The target was a GW domain of the bifunctional autolysin from Staphylococcus epidermidis: STQTVNQIAQVKANNSGIRASVYDKTAKSGTKYANRTFLINKQRTQGNNTYVLLQDGTSNTPLGWVNINDVTTQNI

The starting binder was a nanobody (VHH): QLQLVESGGGLVQAGGSLRLSCTASGSTTFMGWFRQGPGKEREFVAYIRVKTGRTYYADSVKGRFTISRDNAKNTLYLQMNSLKSEDTAVYYCAADITTKEIRLVWGKGTRVTVSS

This is the structural model for those sequences.
């Protein structure tokens, strides 16, 4: 299920990439997000994985879903 | 309704310092700085919780940038030291007036260019 969160997340350098949908079998490269910090507003569990939705700060432009193990989070 | 006005951006040499200001037209619960570099997505820089004064920094700026706030003037500051070329960006002040769900109000931004 999808939960609303109010957090920031720093993406780890060694990350498994970013997905447009939690249902995508493969992720796209997450290299450009490495060591950068973003707002996150959603968390969703799909199968055995939990993902957070990276935002650039506007409600209309999500960047994508990243595995929670690939970020360090801080509640705002 | 809430309005945020940034100032203090400019051109500075690498290793230099710059101080950004942001004045809010009303009460806020959270104030912070975000930035958008050329060809990049807007990313978090630092925030301060208004009630407690607690701060948090992105690792990329930790030790170099200091966020602070003048409560009487409703003004947020970002002191930027030891600037690097990768700090080149438009810096945006952001604020939230609620405690339940983040709905950020954004300023127009102030440009910082760090030359080497």
């Amino acid at each position: 299920s999808t939960q609303t969160v109010n957090q920031i997340a720093q993406v780890k350098a060694n990350n498994s990439g970013i997905r447009a949908s939690v249902y995508d079998k493969t992720a796209k490269s997450g290299t450009k997000y490495a060591n950068r910090t973003f707002l996150i507003n959603k968390q969703r569990t799909q199968g055995n994985n939990t993902y957070v939705l990276l935002q650039d700060g506007t409600s209309n432009t999500p960047l994508g879903w990243v595995n929670i193990n690939d970020v360090t989070t801080q509640n705002i | 309704q809430l309005q945020l006005v940034e100032s203090g951006g400019g051109l500075v040499q690498a290793g230099g310092s710059l101080r950004l200001s942001c004045t809010a037209s009303g009460s806020t619960t959270f104030m912070g700085w975000f930035r958008q570099g050329p060809g990049k997505e807007r990313e978090f820089v630092a925030y301060i919780r208004v009630k407690t004064g607690r701060t948090y920094y992105a690792d990329s700026v930790k030790g170099r940038f200091t966020i602070s706030r003048d409560n009487a003037k409703n003004t947020l500051y970002l002191q930027m030291n030891s600037l690097k070329s990768e700090d080149t960006a438009v810096y945006y002040c952001a604020a939230d007036i609620t405690t339940k769900e983040i709905r950020l109000v954004w300023g127009k931004g102030t440009r910082v260019t760090v030359s080497s």

The site spanned several target strands, nearby loops and a short helix. From the nanobody framework, Phe44 paired backbones with target Thr37 and rested against Ile8, while Glu41 and Glu43 formed salt bridges with target Arg36. Binder Phe30 and Tyr47 lay against target Ile76, and the CDR3 loop reached target Thr4, Asn6 and Leu39. Numbering is sequential along each chain and follows no antibody scheme. Nothing was tested at the bench: all structures and binding effects are computed predictions.

Round 1 applied F30V, Y47L, R49G and K100H to the starting design, the first incumbent, and ranked worse. The binder gave up the aromatic rings that had covered target Ile76, along with the hydroxyl that let Tyr47 bond to the backbone of target Asn75. Those losses may have mattered, but the variant could not be placed reliably, so its contacts were unknown.

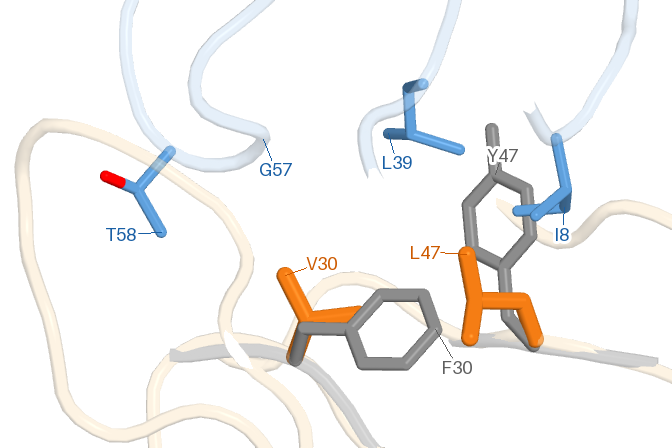
Y47L and F30V, with the old binder overlaid on the new pose, show old side chains in gray, new ones in orange and target Ile8, Leu39, Gly57 and Thr58 in blue. The close-ups each come from a single predicted structure, whose polar contacts are dashed; some don't hold up in repeat predictions, and the text doesn't count them.

Round 2 combined K51S in CDR2 with T98N, K100Y and E101T in CDR3, giving a design expected to be a weaker binder. Only binder Lys100, through a backbone hydrogen bond to target Asn6, and Glu101, against target Thr4, had made steady contacts. The new pose was uncertain, and no single replacement could be blamed.

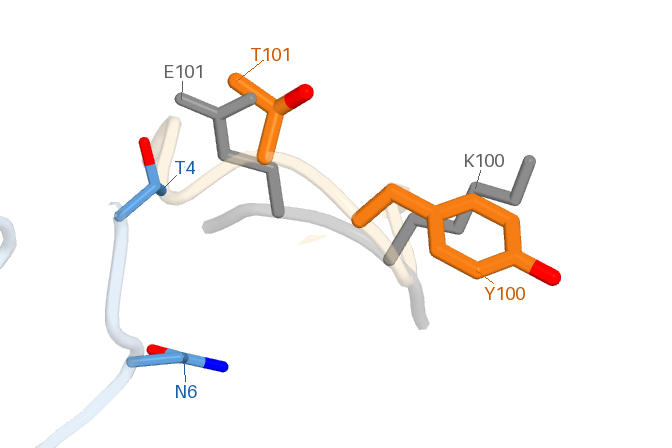
E101T and K100Y are shown with target Thr4 and Asn6.

In round 3, R103N alone left the ranking about the same. Neither arginine nor asparagine at this CDR3 position engaged the target steadily, which suggested that the positive charge contributed little. The incumbent stayed.

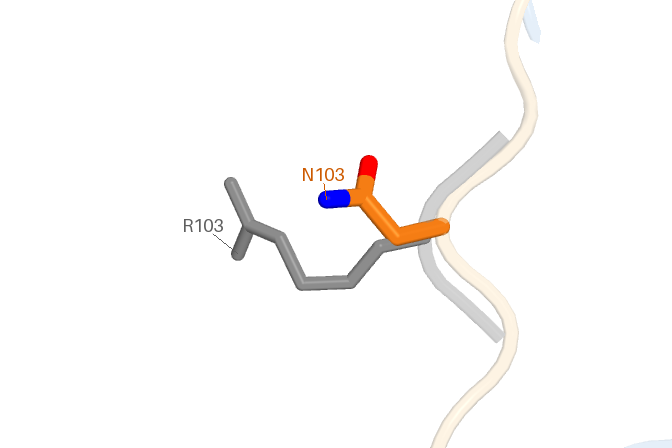
R103N is shown with no target residue near enough to draw.

Round 4 tried K100N, I102Y and L104M, all in CDR3, and ranked worse. Binder Ile102 had touched target Asn6 and Ile76, and binder Leu104 had leaned on target Leu39. A bulky ring and a flexible methionine may have fitted less well than the branched side chains, though no dependable pose emerged to show it.

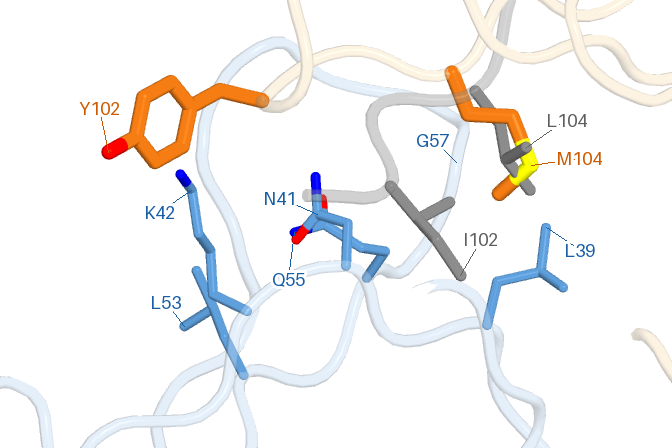
I102Y and L104M, with the old binder overlaid on the new pose, appear with target Leu39, Asn41, Gln55 and Gly57.

Round 5 made F30N, R54S and I102T, one replacement per CDR, and weaker binding was predicted. Binder Phe30 and Ile102 had both offered hydrophobic surface to target Ile76, whereas Arg54 only grazed target Gln74. Smaller polar side chains plausibly suited Ile76 poorly, but the new arrangement remained unresolved.

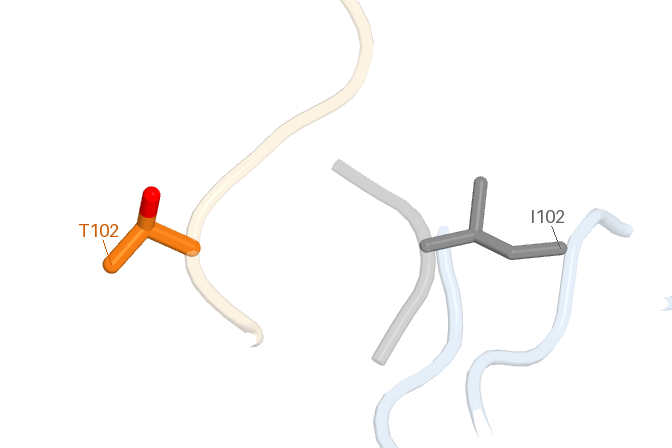
I102T is shown with the old binder overlaid on the new pose and no target residue in range.

With F30I, R49M and K100H, round 6 ranked worse. Binder position 30 stayed hydrophobic but lost the ring that had met target Ile76, a residue that binder Arg49 had only brushed. Hydrophobicity alone may not have sufficed, although the accompanying replacements and an unreliable pose left that open.

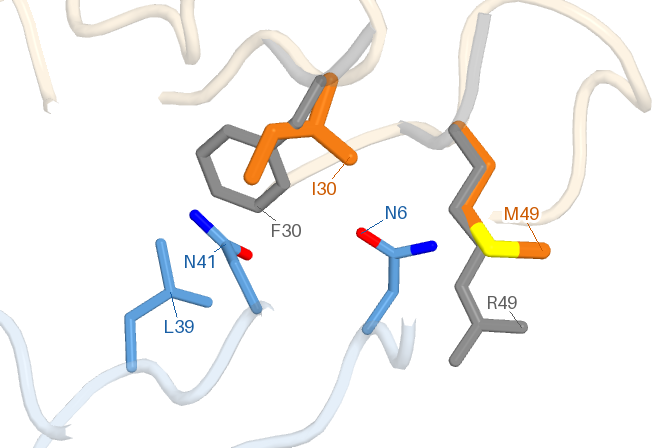
F30I and R49M, with the old binder overlaid on the new pose, appear with target Asn6, Leu39 and Asn41.

Round 7 brought T29V, D96N, E101G and R103N, and was expected to give a weaker binder. Of the original residues, only Glu101 had a steady partner, target Thr4. Glycine removed that side chain and may have loosened CDR3, but the complex was too uncertain to interpret.

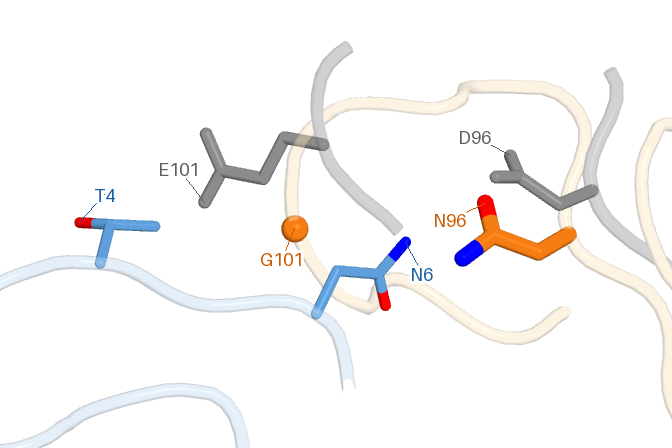
E101G and D96N are shown with target Thr4 and Asn6.

Round 8 combined T29V, F30Y and R103N and ranked far better, becoming the incumbent. In CDR1, Tyr30 kept the packing against target Ile76 and added a hydrogen bond to its backbone, while binder Val29 and Asn103 made no steady contact. Elsewhere, binder Phe44 gained target Phe38 and Leu39, binder Tyr56 reached Ile76, and binder Ile102 stopped packing against Asn6 and Ile76. The tyrosine hydroxyl offered a plausible explanation, but F30Y was never tested alone.

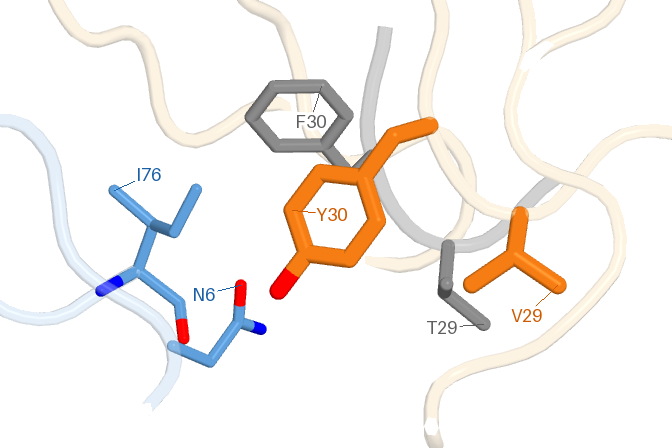
F30Y and T29V are shown with target Asn6 and Ile76.

Round 9 added K51S, T52S, I97V and E101D to that incumbent and ranked about level with it, so none was kept. Binder Asp101 formed a salt bridge with target Lys42, which Glu101 had only skimmed, and the other replaced positions had no steady partners. CDR3 also gained contacts at target Gly57 and Ser59, perhaps offset by lost framework packing against target Tyr33 and Arg36.

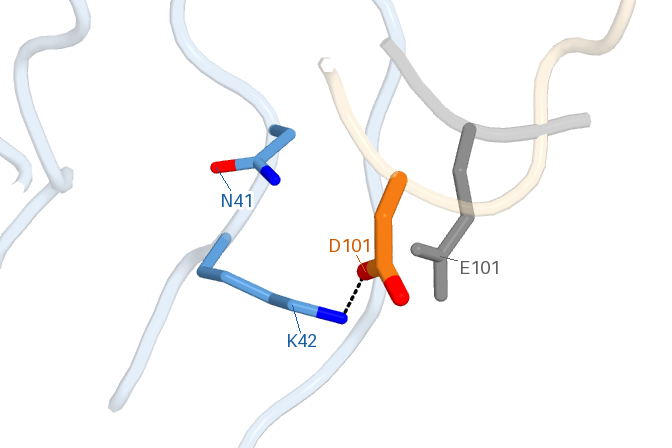
E101D is shown with target Asn41 and Lys42.

In round 10, K51E, I97V and T99S ranked worse. None of these positions had held the target steadily, and afterwards only Ser99 grazed target Asn6. Binder Lys100 and Ile102 gained backbone hydrogen bonds to Asn6, but Ile102 lost target Asn41 and binder Phe44 lost target Leu39. This exchange did not clearly explain the decline.

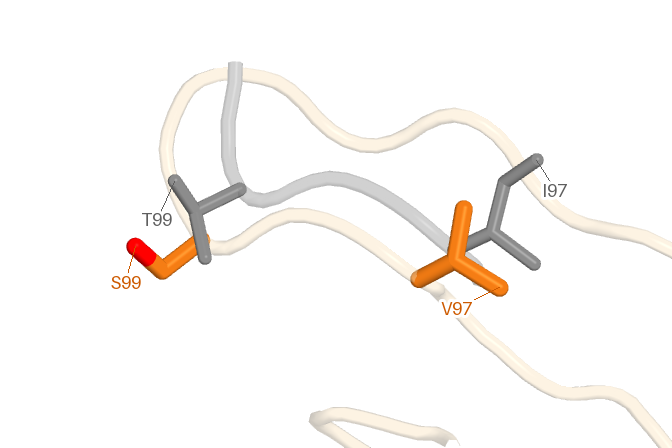
T99S and I97V are shown with no target residue near enough to draw.

Round 11 changed CDR3 with D96R, T99E, K100Y and E101D; the result was expected to be a stronger binder and became the incumbent. Binder Asp96, Thr99 and Lys100 had lacked steady partners. Now Arg96 hydrogen-bonded to target Asn6, Tyr100 lay against it and Glu99 brushed it, while Asp101 held no lasting contact. A long donor and a flat ring both suit an asparagine, which may have outweighed binder Phe44 losing target Phe38 and Leu39. The credit belonged to the set.

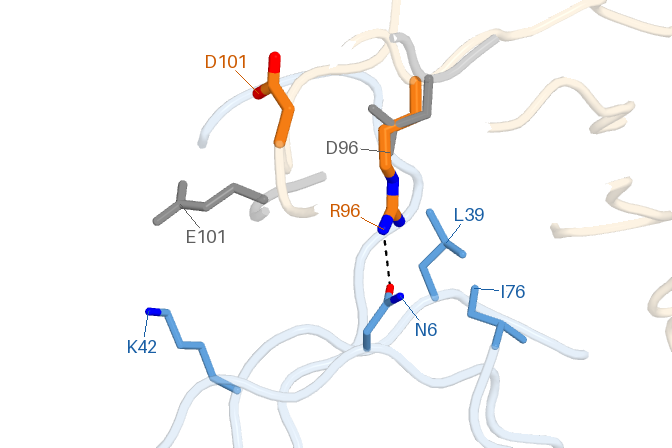
D96R and E101D are shown with target Asn6, Leu39, Lys42 and Ile76.

Round 12 tried Y30L, R96E and I97T and ranked far worse. In the incumbent, Tyr30 hydrogen-bonded to target Asn6 and the Ile76 backbone, and binder Arg96 also bonded to Asn6. Neither leucine nor charged glutamate can donate a side-chain hydrogen bond, a possible reason why no convincing pose remained.

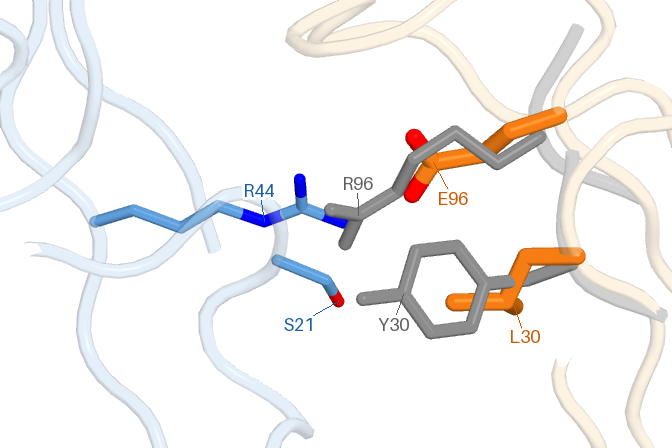
Y30L and R96E, with the old binder overlaid on the new pose, appear with target Ser21 and Arg44.

Y30W, R96L and L104Q followed in round 13, yielding what was expected to be a far weaker binder. Tryptophan was aromatic but larger and lacked the hydroxyl, Leu96 could not replace the arginine's bond to target Asn6, and glutamine displaced a leucine that had rested on target Gly57. Without a trustworthy pose, all remained possible causes.

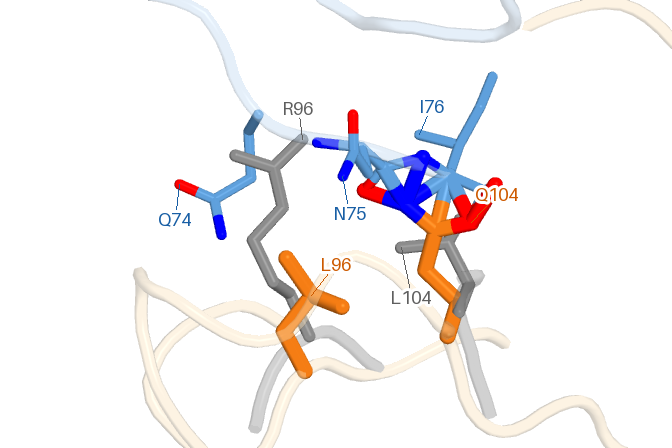
L104Q and R96L, with the old binder overlaid on the new pose, appear with target Gln74, Asn75 and Ile76.

Round 14 introduced V29I, R96D, E99R and N103R and ranked far worse. Binder Tyr30 remained, yet the nanobody found no settled placement. Of the replaced residues, only Arg96 had made a firm contact, with target Asn6. Losing that bond may have hurt, as may the rearranged charges in CDR3.

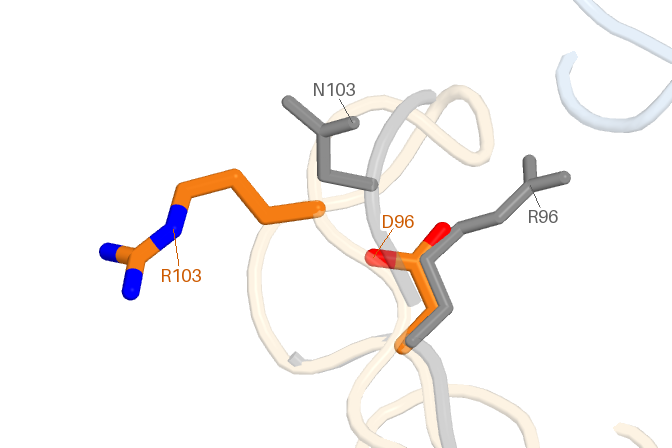
R96D and N103R are shown with the old binder overlaid on the new pose and no target residue in range.

For round 15, with Y30S, K51S, R96S and Y100K, much weaker binding was predicted. The binder lost the rings that had met target Ile76 and Asn6, as well as the arginine bonded to Asn6. Serine can donate a hydrogen bond but was probably too short to substitute, although the pose was too doubtful to confirm this.

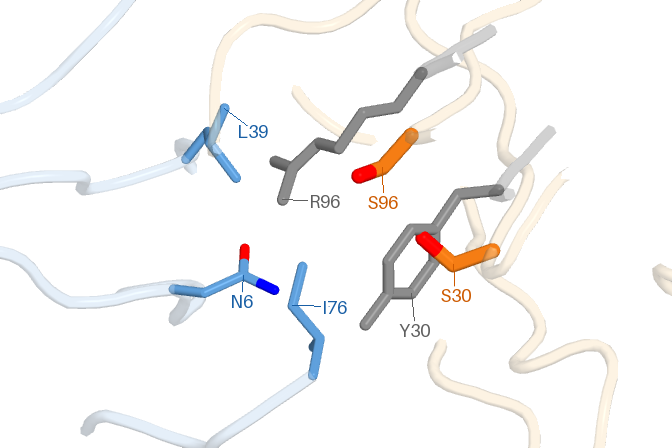
Y30S and R96S are shown with target Asn6, Leu39 and Ile76.

Round 16 made the single CDR1 replacement T28A, which ranked better and was kept. Neither threonine nor alanine touched the target steadily, but over in CDR3, Asn103 now packed against target Ser59 and bonded to its backbone. The benefit was presumably indirect, by a route the contacts did not reveal.

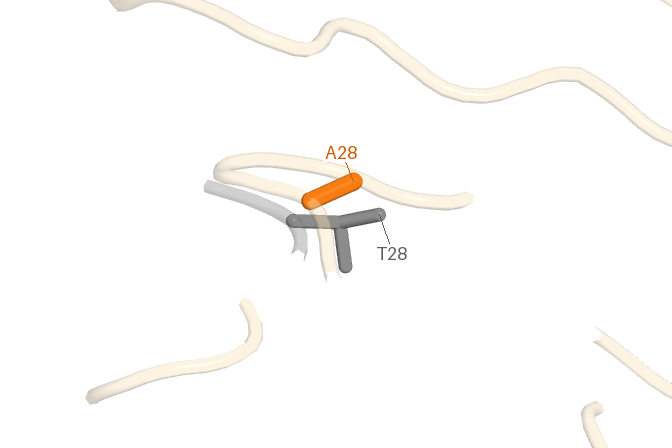
T28A is shown with no target residue near enough to draw.

That design was the overall best and ranked far better than the start, with a confidently predicted interface. It carried T28A, T29V, F30Y, D96R, T99E, K100Y, E101D and R103N: QLQLVESGGGLVQAGGSLRLSCTASGSAVYMGWFRQGPGKEREFVAYIRVKTGRTYYADSVKGRFTISRDNAKNTLYLQMNSLKSEDTAVYYCAARITEYDINLVWGKGTRVTVSS

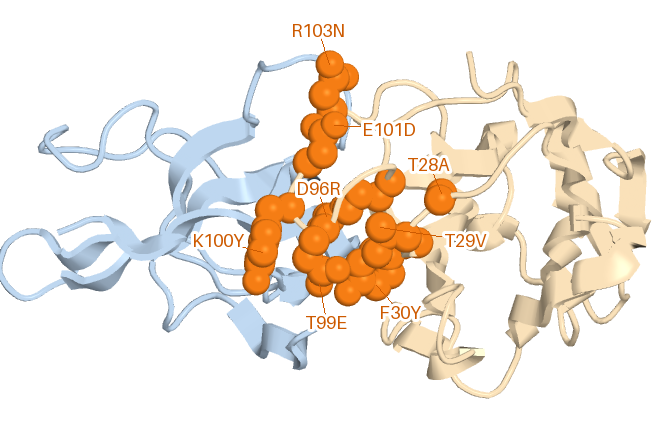
The whole final complex shows the target in pale blue, the binder in pale orange and side chains that differ from the start as orange spheres.

The predictions favored a binder with tyrosine at position 30, its ring against target Ile76 and its hydroxyl within reach of the backbone. Around target Asn6 they favored a long donor at binder position 96 and an aromatic ring at 100. These arrived within sets of replacements, and context seemed to matter, since K100Y also appeared in a losing set. Only alanine at 28 was isolated as a gain.

The favored design also used Ile102, Asn103, Leu104 and Trp106 to cover target Gln55 and the Gly57 to Ser59 loop. Its acidic Glu41 and Glu43 met the target's basic Lys32 and Arg36 patch, and its aromatic Phe34, Phe44 and Tyr47 covered the strands at target Ile8, Thr37 and Leu39, though most of these framework positions were never varied. The predictions disfavored sets that put a nonaromatic residue or tryptophan at binder position 30, removed Arg96, or replaced Tyr47, Ile102 or Leu104, and an added salt bridge or hydrogen bond did not guarantee a better ranking.